# Side-chain swaps in a nanobody against a D-alanyl-D-alanine carboxypeptidase

Target, a D-alanyl-D-alanine carboxypeptidase from unclassified Flavobacteriaceae (possibly one domain of it): MNRFEFISSIIGASIKISSNSIFFNQKENNPLLIGKGFPDLNKGPIKILKSVELKFNQMKNAAKKEGINIKIVSGYRSFQRQKLIWNKKYLNNQKQGLNPIENINKIIQYSTIPGTSRHHWGTEIDIINENHNIKGDLLLEKNYYNNSFEALRLWMEKNSYKYGFILPYTKDKNRSGFLYEPWHYSYSKLSIPFLKEYIQLKMIDKIYDPEILGIEMLTKDFLYEYQKKFILGIDKNLLF

Starting nanobody (VHH): EVQLVESGGGLVQAGGSLRLSCVASGITLSKVYVAWYRQPPGNERDWVATIDSDRLFYADSVKGRFTVSRDNAKNTLYLQMNSLEPEDTATYYCWDFFNRIWGQGTLVTVSS

A model of the two together, with the target as the first chain:
Amino acid sequence: MNRFEFISSIIGASIKISSNSIFFNQKENNPLLIGKGFPDLNKGPIKILKSVELKFNQMKNAAKKEGINIKIVSGYRSFQRQKLIWNKKYLNNQKQGLNPIENINKIIQYSTIPGTSRHHWGTEIDIINENHNIKGDLLLEKNYYNNSFEALRLWMEKNSYKYGFILPYTKDKNRSGFLYEPWHYSYSKLSIPFLKEYIQLKMIDKIYDPEILGIEMLTKDFLYEYQKKFILGIDKNLLF
Amino acid sequence: EVQLVESGGGLVQAGGSLRLSCVASGITLSKVYVAWYRQPPGNERDWVATIDSDRLFYADSVKGRFTVSRDNAKNTLYLQMNSLEPEDTATYYCWDFFNRIWGQGTLVTVSS
């Protein structure tokens, strides 16, 4: 009996409950859920999980038959990348005279606290229609209504769920959290269990980093309200 | 309906005091980041004070004169304003960040 079979035998036999409790207690953290570590990303220019890329490619091929060329412009985001984005925005707002409270408030309306982004999971895609070249900011609601990306939006609303992609930030006025994002889709077969694990492991308690500007305003009570209103403020079909 | 309603504004002489109240209806005030802002006539809205659980934060211009507090049983945020100056003349608003709701405002006028 090899070492692996011996461990499995102990776990599965009369010591199972004690061994399982010990193994369960040792899994108190999953750094991948906060954008730390080395997830199994594709090799493309925009990183997403390989399994998400497979489903995305099936959807892209179906859309192409209807004249829509779906392009991913944002995917996986590491903790370090989100921290850089956050700190740049914080410094810019500080230069504009915003106090710390107004600064945090302005940032989190449009950007995530490092360690809280769904993009950390590699399940999220921000998409445009590759057939159109828009100058300026691509990811604006106006580009998806009576504009270059309207056909993409309509196709995704009708078809994306067939490939497991669901919009987390809907137009529903009763939904808390981030404003409507017609460009942002989530691969639900992975993002739902990842969200469940994020909550169960209390990953919101594990995002502290003294290099995050304004971190003193991001108290435990603040972060748990943020989890309630923003992290869980998504389409109910993406909840568990 | 969900709303925040401020009261306690009025006319007061310089050096006087006022206590503002902000009562939440149809929703519970958030535990964190509930704040007072003020808008002086013809100017932009300025931050005054924030209560964040048991931590209190104040703008430099009001520190030592103003006290923010809350009564959870009454679902109410308070602003005690002492040693009022003419520069404190403004419409005062309460703000609940996580519920994304402003009050309607209450006018404070400080005469010299």

The site has two helical parts, one bearing target residues I101, N105 and I108, the other bearing M217, F222, Y226 and F230 among the charged E216, D221, E225 and K229. Nearby target loops also take part. The binder meets this surface with its three variable loops, CDR1 to CDR3, and some framework residues. Numbering is sequential along each chain and follows no antibody scheme. All structures and binding effects here are computed, and none is measured.

1. What happens when the binder's CDR2 takes the swap R55M? Prediction: The modelled interaction gets much weaker. R55 hydrogen-bonds to the backbone of target E216, which a methionine side chain cannot do. Losing that bond or the positive charge may matter, but the candidate has no reliable placement to show which. The starting design remains the running best.

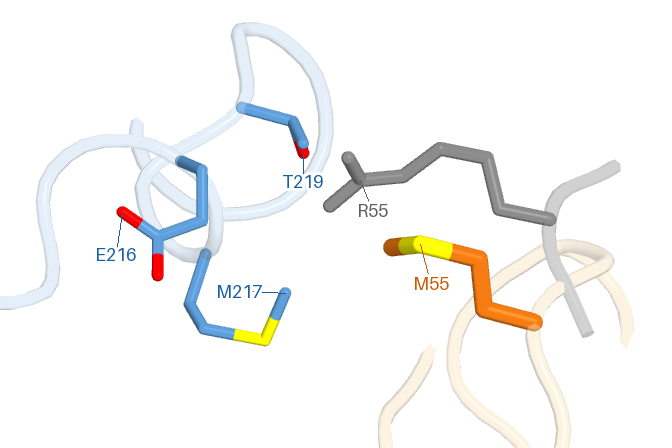
R55M beside target E216, M217 and T219, with the old side chain gray, the new one orange and target residues blue. These views use one predicted model apiece and draw its polar contacts as dashes; the text follows the consensus of the predictions, so the two can differ.

2. How does V32D/F97L, in the binder's CDR1 and CDR3, fare? Prediction: It comes out far behind in the prediction and is dropped. V32 rests against target D221, F222 and E225, and F97 against target N105 and I108. The new contacts are uncertain. An aspartate near two acidic target residues could be repelled, although this pair does not separate the effects of its swaps.

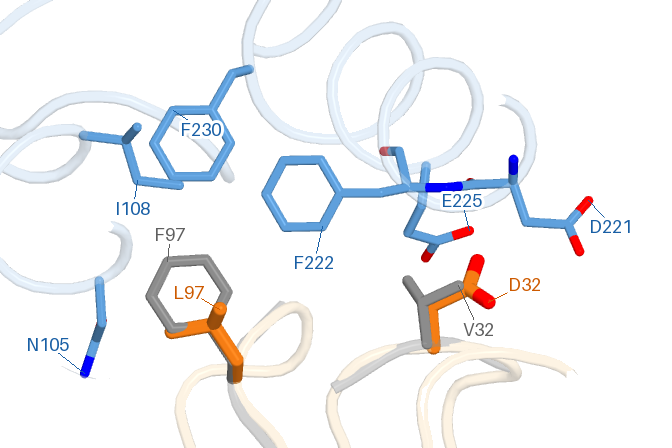
V32D/F97L overlaid on the earlier design's pose, with target N105, I108, D221, F222, E225 and F230.

3. What does S30G do in the binder's CDR1? Prediction: Predicted affinity is about unchanged. S30 only grazes target E225, and glycine makes no lasting contact. Binder K31 also stops packing against target D221, which suggests that neither contact contributes much. The swap is not kept.

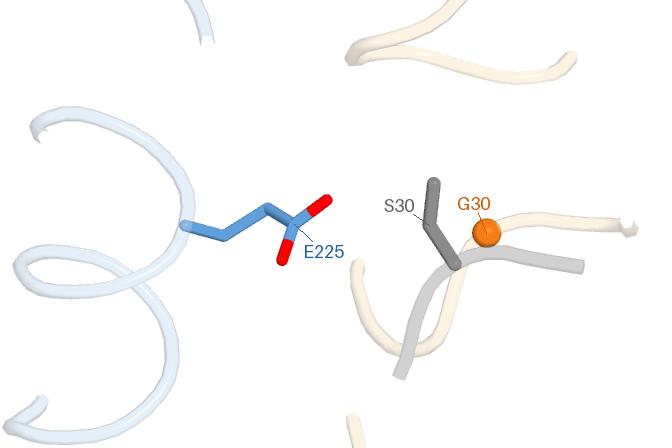
S30G beside target E225.

4. How does the binder respond to F98D in CDR3? Prediction: It is far less likely to bind, by the model. The F98 ring lies among target F222, E225, Y226, K229 and F230. A small, charged aspartate is probably a poor partner for this largely aromatic patch, and the candidate finds no dependable binding position. F98 stays.

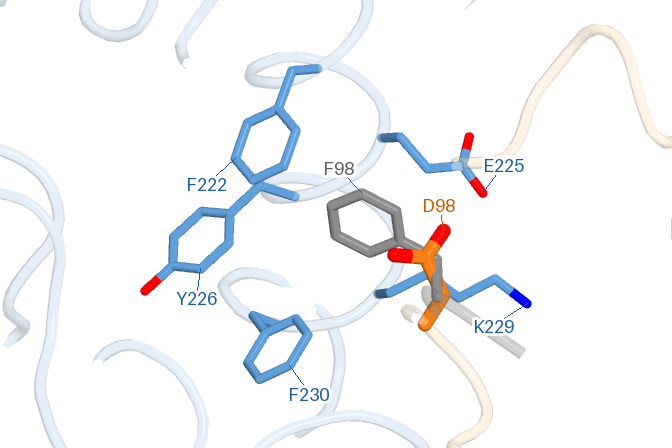
F98D overlaid on the earlier design's pose, with target F222, E225, Y226, K229 and F230.

5. What follows from Y33A/S53V, in the binder's CDR1 and CDR2? Prediction: Predicted affinity decreases sharply, and neither swap is kept. Y33 touches target I101, M217 and F222, while S53 lies against target D221 and hydrogen-bonds to it. Alanine removes the ring and valine removes the serine hydroxyl. With both changed and no trustworthy complex, the loss cannot be assigned to either.

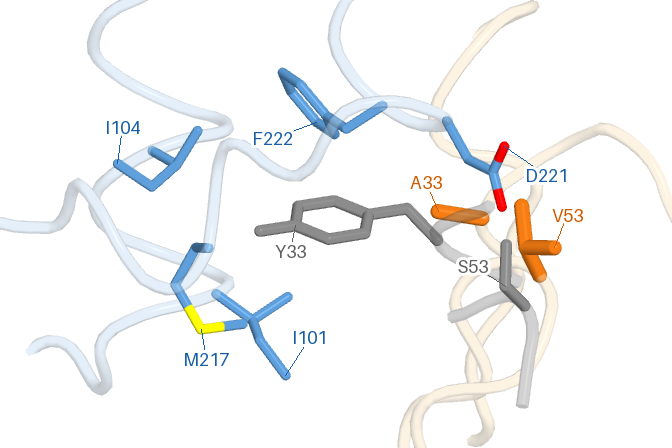
Y33A/S53V overlaid on the earlier design's pose, with target I101, I104, M217, D221 and F222.

6. Where does Y33D/R55Y, in the same two binder loops, stand? Prediction: The candidate is predicted to bind much more weakly, so the running best is unchanged. It gives up both the ring that meets target I101, M217 and F222 and the arginine that bonds to the backbone of target E216. The model cannot place the replacements with confidence, and either swap, or their combination, could be responsible.

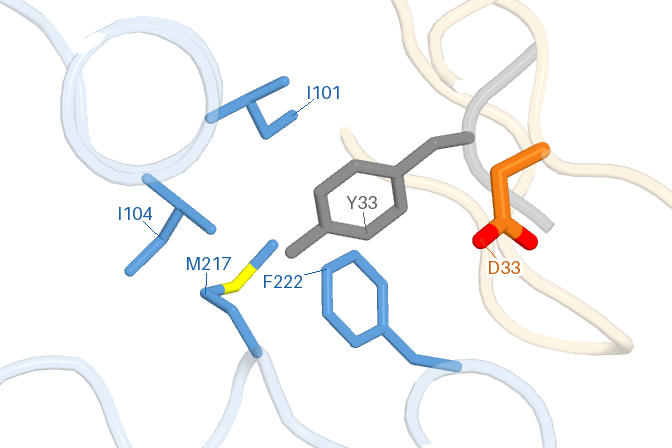
Y33D overlaid on the earlier design's pose, with target I101, I104, M217 and F222.

7. What is the effect of F98L in the binder's CDR3? Prediction: The modelled interaction becomes far weaker, and the swap is discarded. Leucine is hydrophobic, yet the candidate has no convincing fit to the target. Since aspartate also fares badly here, the target patch around F222, Y226 and F230 appears to favor the size and flat face of an aromatic ring.

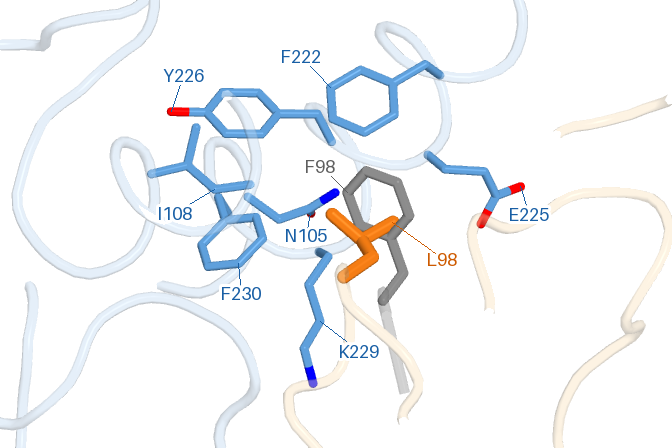
F98L with target N105, I108, F222, E225, Y226, K229 and F230.

8. How does F57L, in the binder's CDR2, compare with the running best? Prediction: It comes out behind in the prediction, though by less than F98L, and is not kept. F57 contacts the hydrophobic target residues I101 and M217. The smaller leucine may cover that surface less well, but its position is too uncertain to tell.

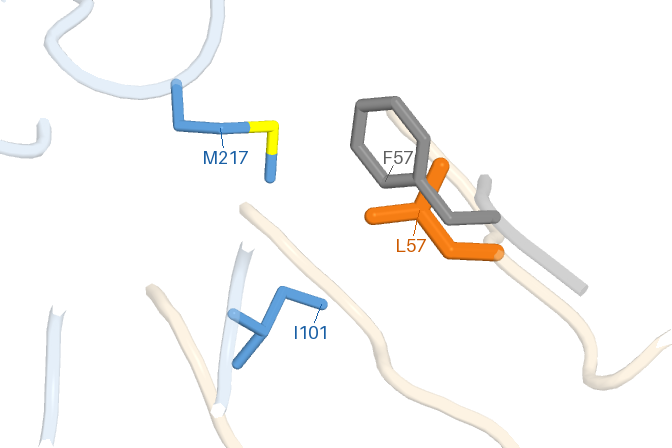
F57L with target I101 and M217.

9. What comes of V32H in the binder's CDR1? Prediction: By the model, binding is much less likely, and V32 stays. Valine sits against target D221, F222 and E225, whereas the histidine candidate settles into no clear arrangement. Together with V32D/F97L, this suggests that the spot suits a compact, nonpolar side chain.

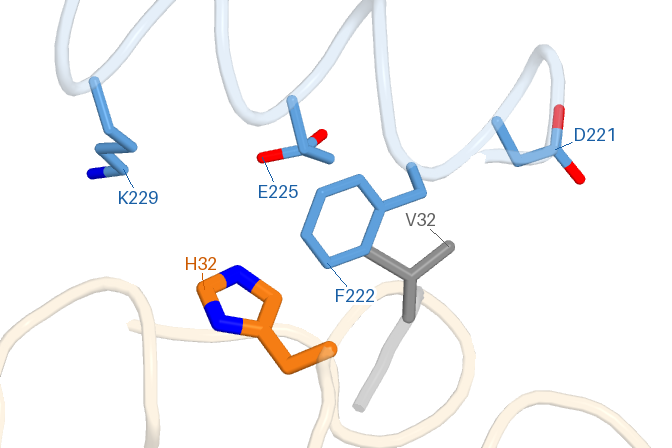
V32H with target D221, F222, E225 and K229.

10. What does F97V change in the binder's CDR3? Prediction: Predicted affinity increases, and this candidate becomes the running best. F97 presses on target N105 and I108, while valine only brushes those residues and F230. Elsewhere, binder Y37 gains a hydrogen bond to target N105, binder W47 reaches target E102, and binder R55 bonds to the backbone of target M217. Binder K31 loses its packing against target D221 but keeps its salt bridge. The smaller side chain may let neighboring parts of the binder settle closer.

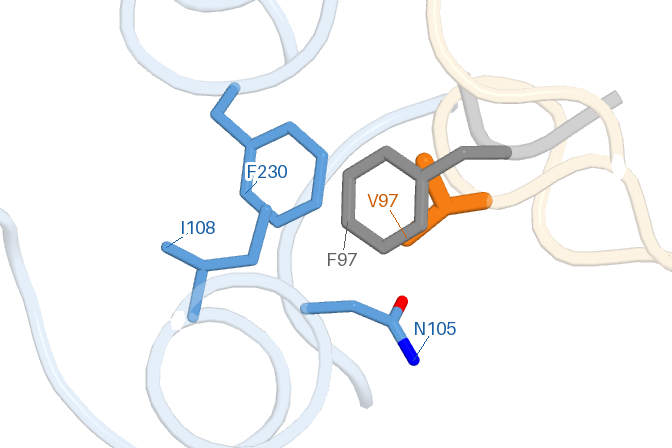
F97V with target N105, I108 and F230.

11. With F97V in place, how does D52L in the binder's CDR2 fare? Prediction: It falls far behind in the prediction and is set aside. D52 makes only glancing contact with target I101 and F222. Leucine would seem a natural match for them, but no reliable complex emerges, and the contacts do not explain the result.

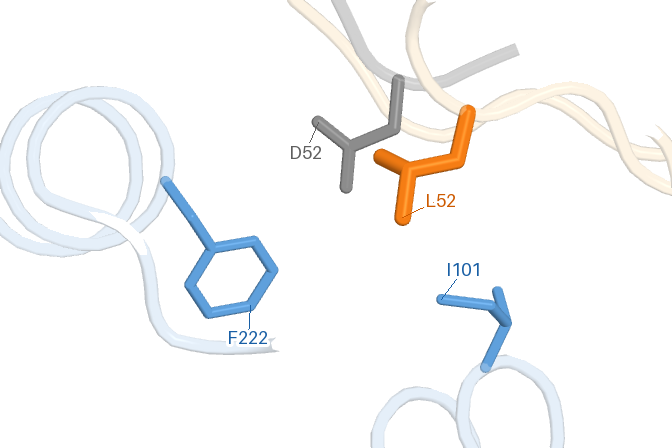
D52L with target I101 and F222.

12. What happens with K31P/D52L, in the binder's CDR1 and CDR2? Prediction: The candidate is predicted to bind more tightly, and both swaps join F97V in the running best. The salt bridge from K31 to target D221 gives way to proline resting on target E225, and L52 nestles against target I101, M217 and F222. Binder Y33 gains hydrogen bonds to the target backbone at I101 and N105, and binder R100 meets target F230, while binder R55 loses its bond to target M217. Only K31P separates this candidate from the previous one, so proline, which restricts backbone shape, may help the loops accommodate leucine. Its effect without D52L is untested.

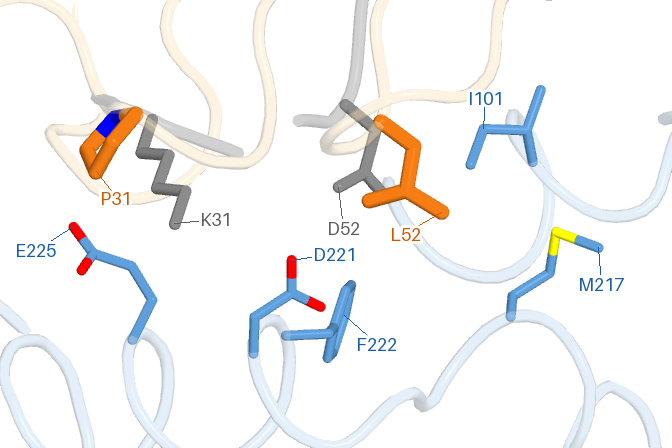
K31P/D52L with target I101, M217, D221, F222 and E225.

13. How does the running best respond to V32Q in CDR1? Prediction: Its predicted affinity decreases greatly, so valine is retained. Glutamine still touches target D221, F222 and E225 and adds a hydrogen bond from its own backbone to E225, while binder V97 gains packing against target I108. However, binder Y33 loses its contact with target F222 and its bond to the backbone of target N105. These exchanges do not clearly explain so large a drop, but it again fits a preference for a small, nonpolar residue at position 32.

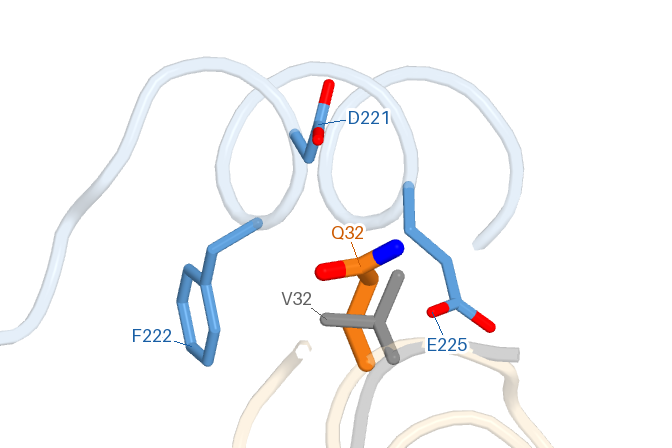
V32Q with target D221, F222 and E225.

14. What does Y33D, in the binder's CDR1, do as a single swap? Prediction: The modelled interaction gets stronger, and the swap is carried forward. Y33 lies against target I101, N105 and F222 and bonds to the backbones of I101 and N105, whereas D33 simply hydrogen-bonds to N105. Binder W95 now contacts target N105 and Q109, perhaps because removing the ring lets the surfaces shift. Binder Y37 and R55 lose their hydrogen bonds to target N105 and E216, respectively, and binder L52 leaves target M217. The contrast with candidate 6 could reflect R55Y there or the swaps adopted since.

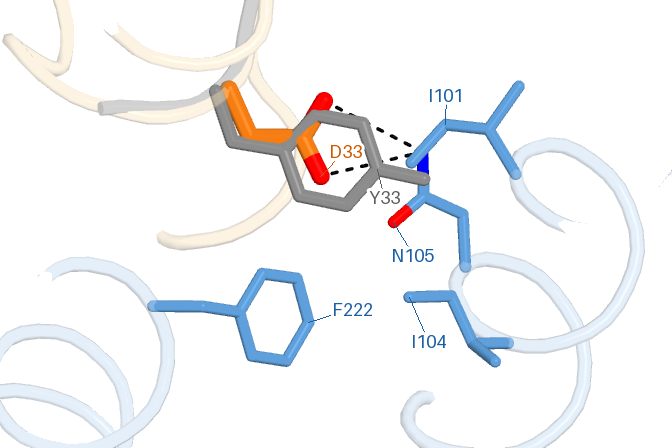
Y33D with target I101, I104, N105 and F222.

The overall best carries K31P/Y33D/D52L/F97V. It is predicted to bind much more tightly than the starting design, with a confidently modelled interface.

Final nanobody: EVQLVESGGGLVQAGGSLRLSCVASGITLSPVDVAWYRQPPGNERDWVATILSDRLFYADSVKGRFTVSRDNAKNTLYLQMNSLEPEDTATYYCWDVFNRIWGQGTLVTVSS

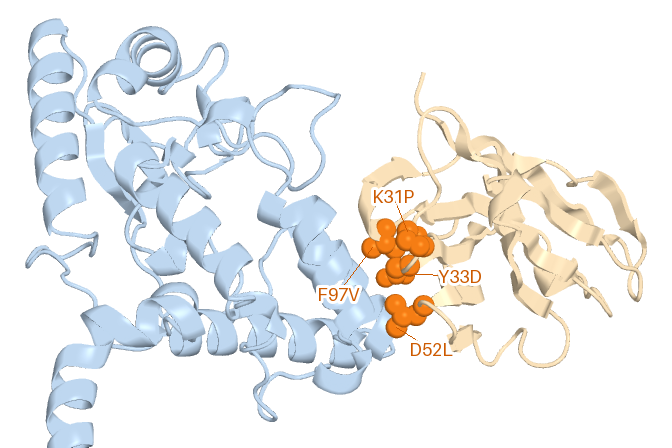
The whole final complex, with the target pale blue, the binder pale orange and the side chains that differ from the start as orange spheres.

The predictions favor an aromatic ring at binder position 98, against target I108, F222, E225, Y226, K229 and F230, and a compact, nonpolar valine at 32, against target D221, F222 and E225. They also favor hydrophobic cover for target I101, M217 and F222, shared among binder W47, T50, L52 and F57, with L52 helpful only alongside P31. Around target N105, they prefer the smaller V97 and, in the final setting, the hydrogen-bonding D33, with binder W95 packing nearby. Binder N99 bonds to target K229, and binder R100 to target Q109 and G177, although neither binder position is varied.

The predictions disfavor leucine or aspartate at binder position 98, leucine at 57, and larger or more polar residues at 32. Replacing R55 with methionine is also costly in the starting design, even though its hydrogen bonds are absent from the final one. Swaps at 33 and 52 fare differently depending on the other swaps present, so each is best judged in the design that will carry it.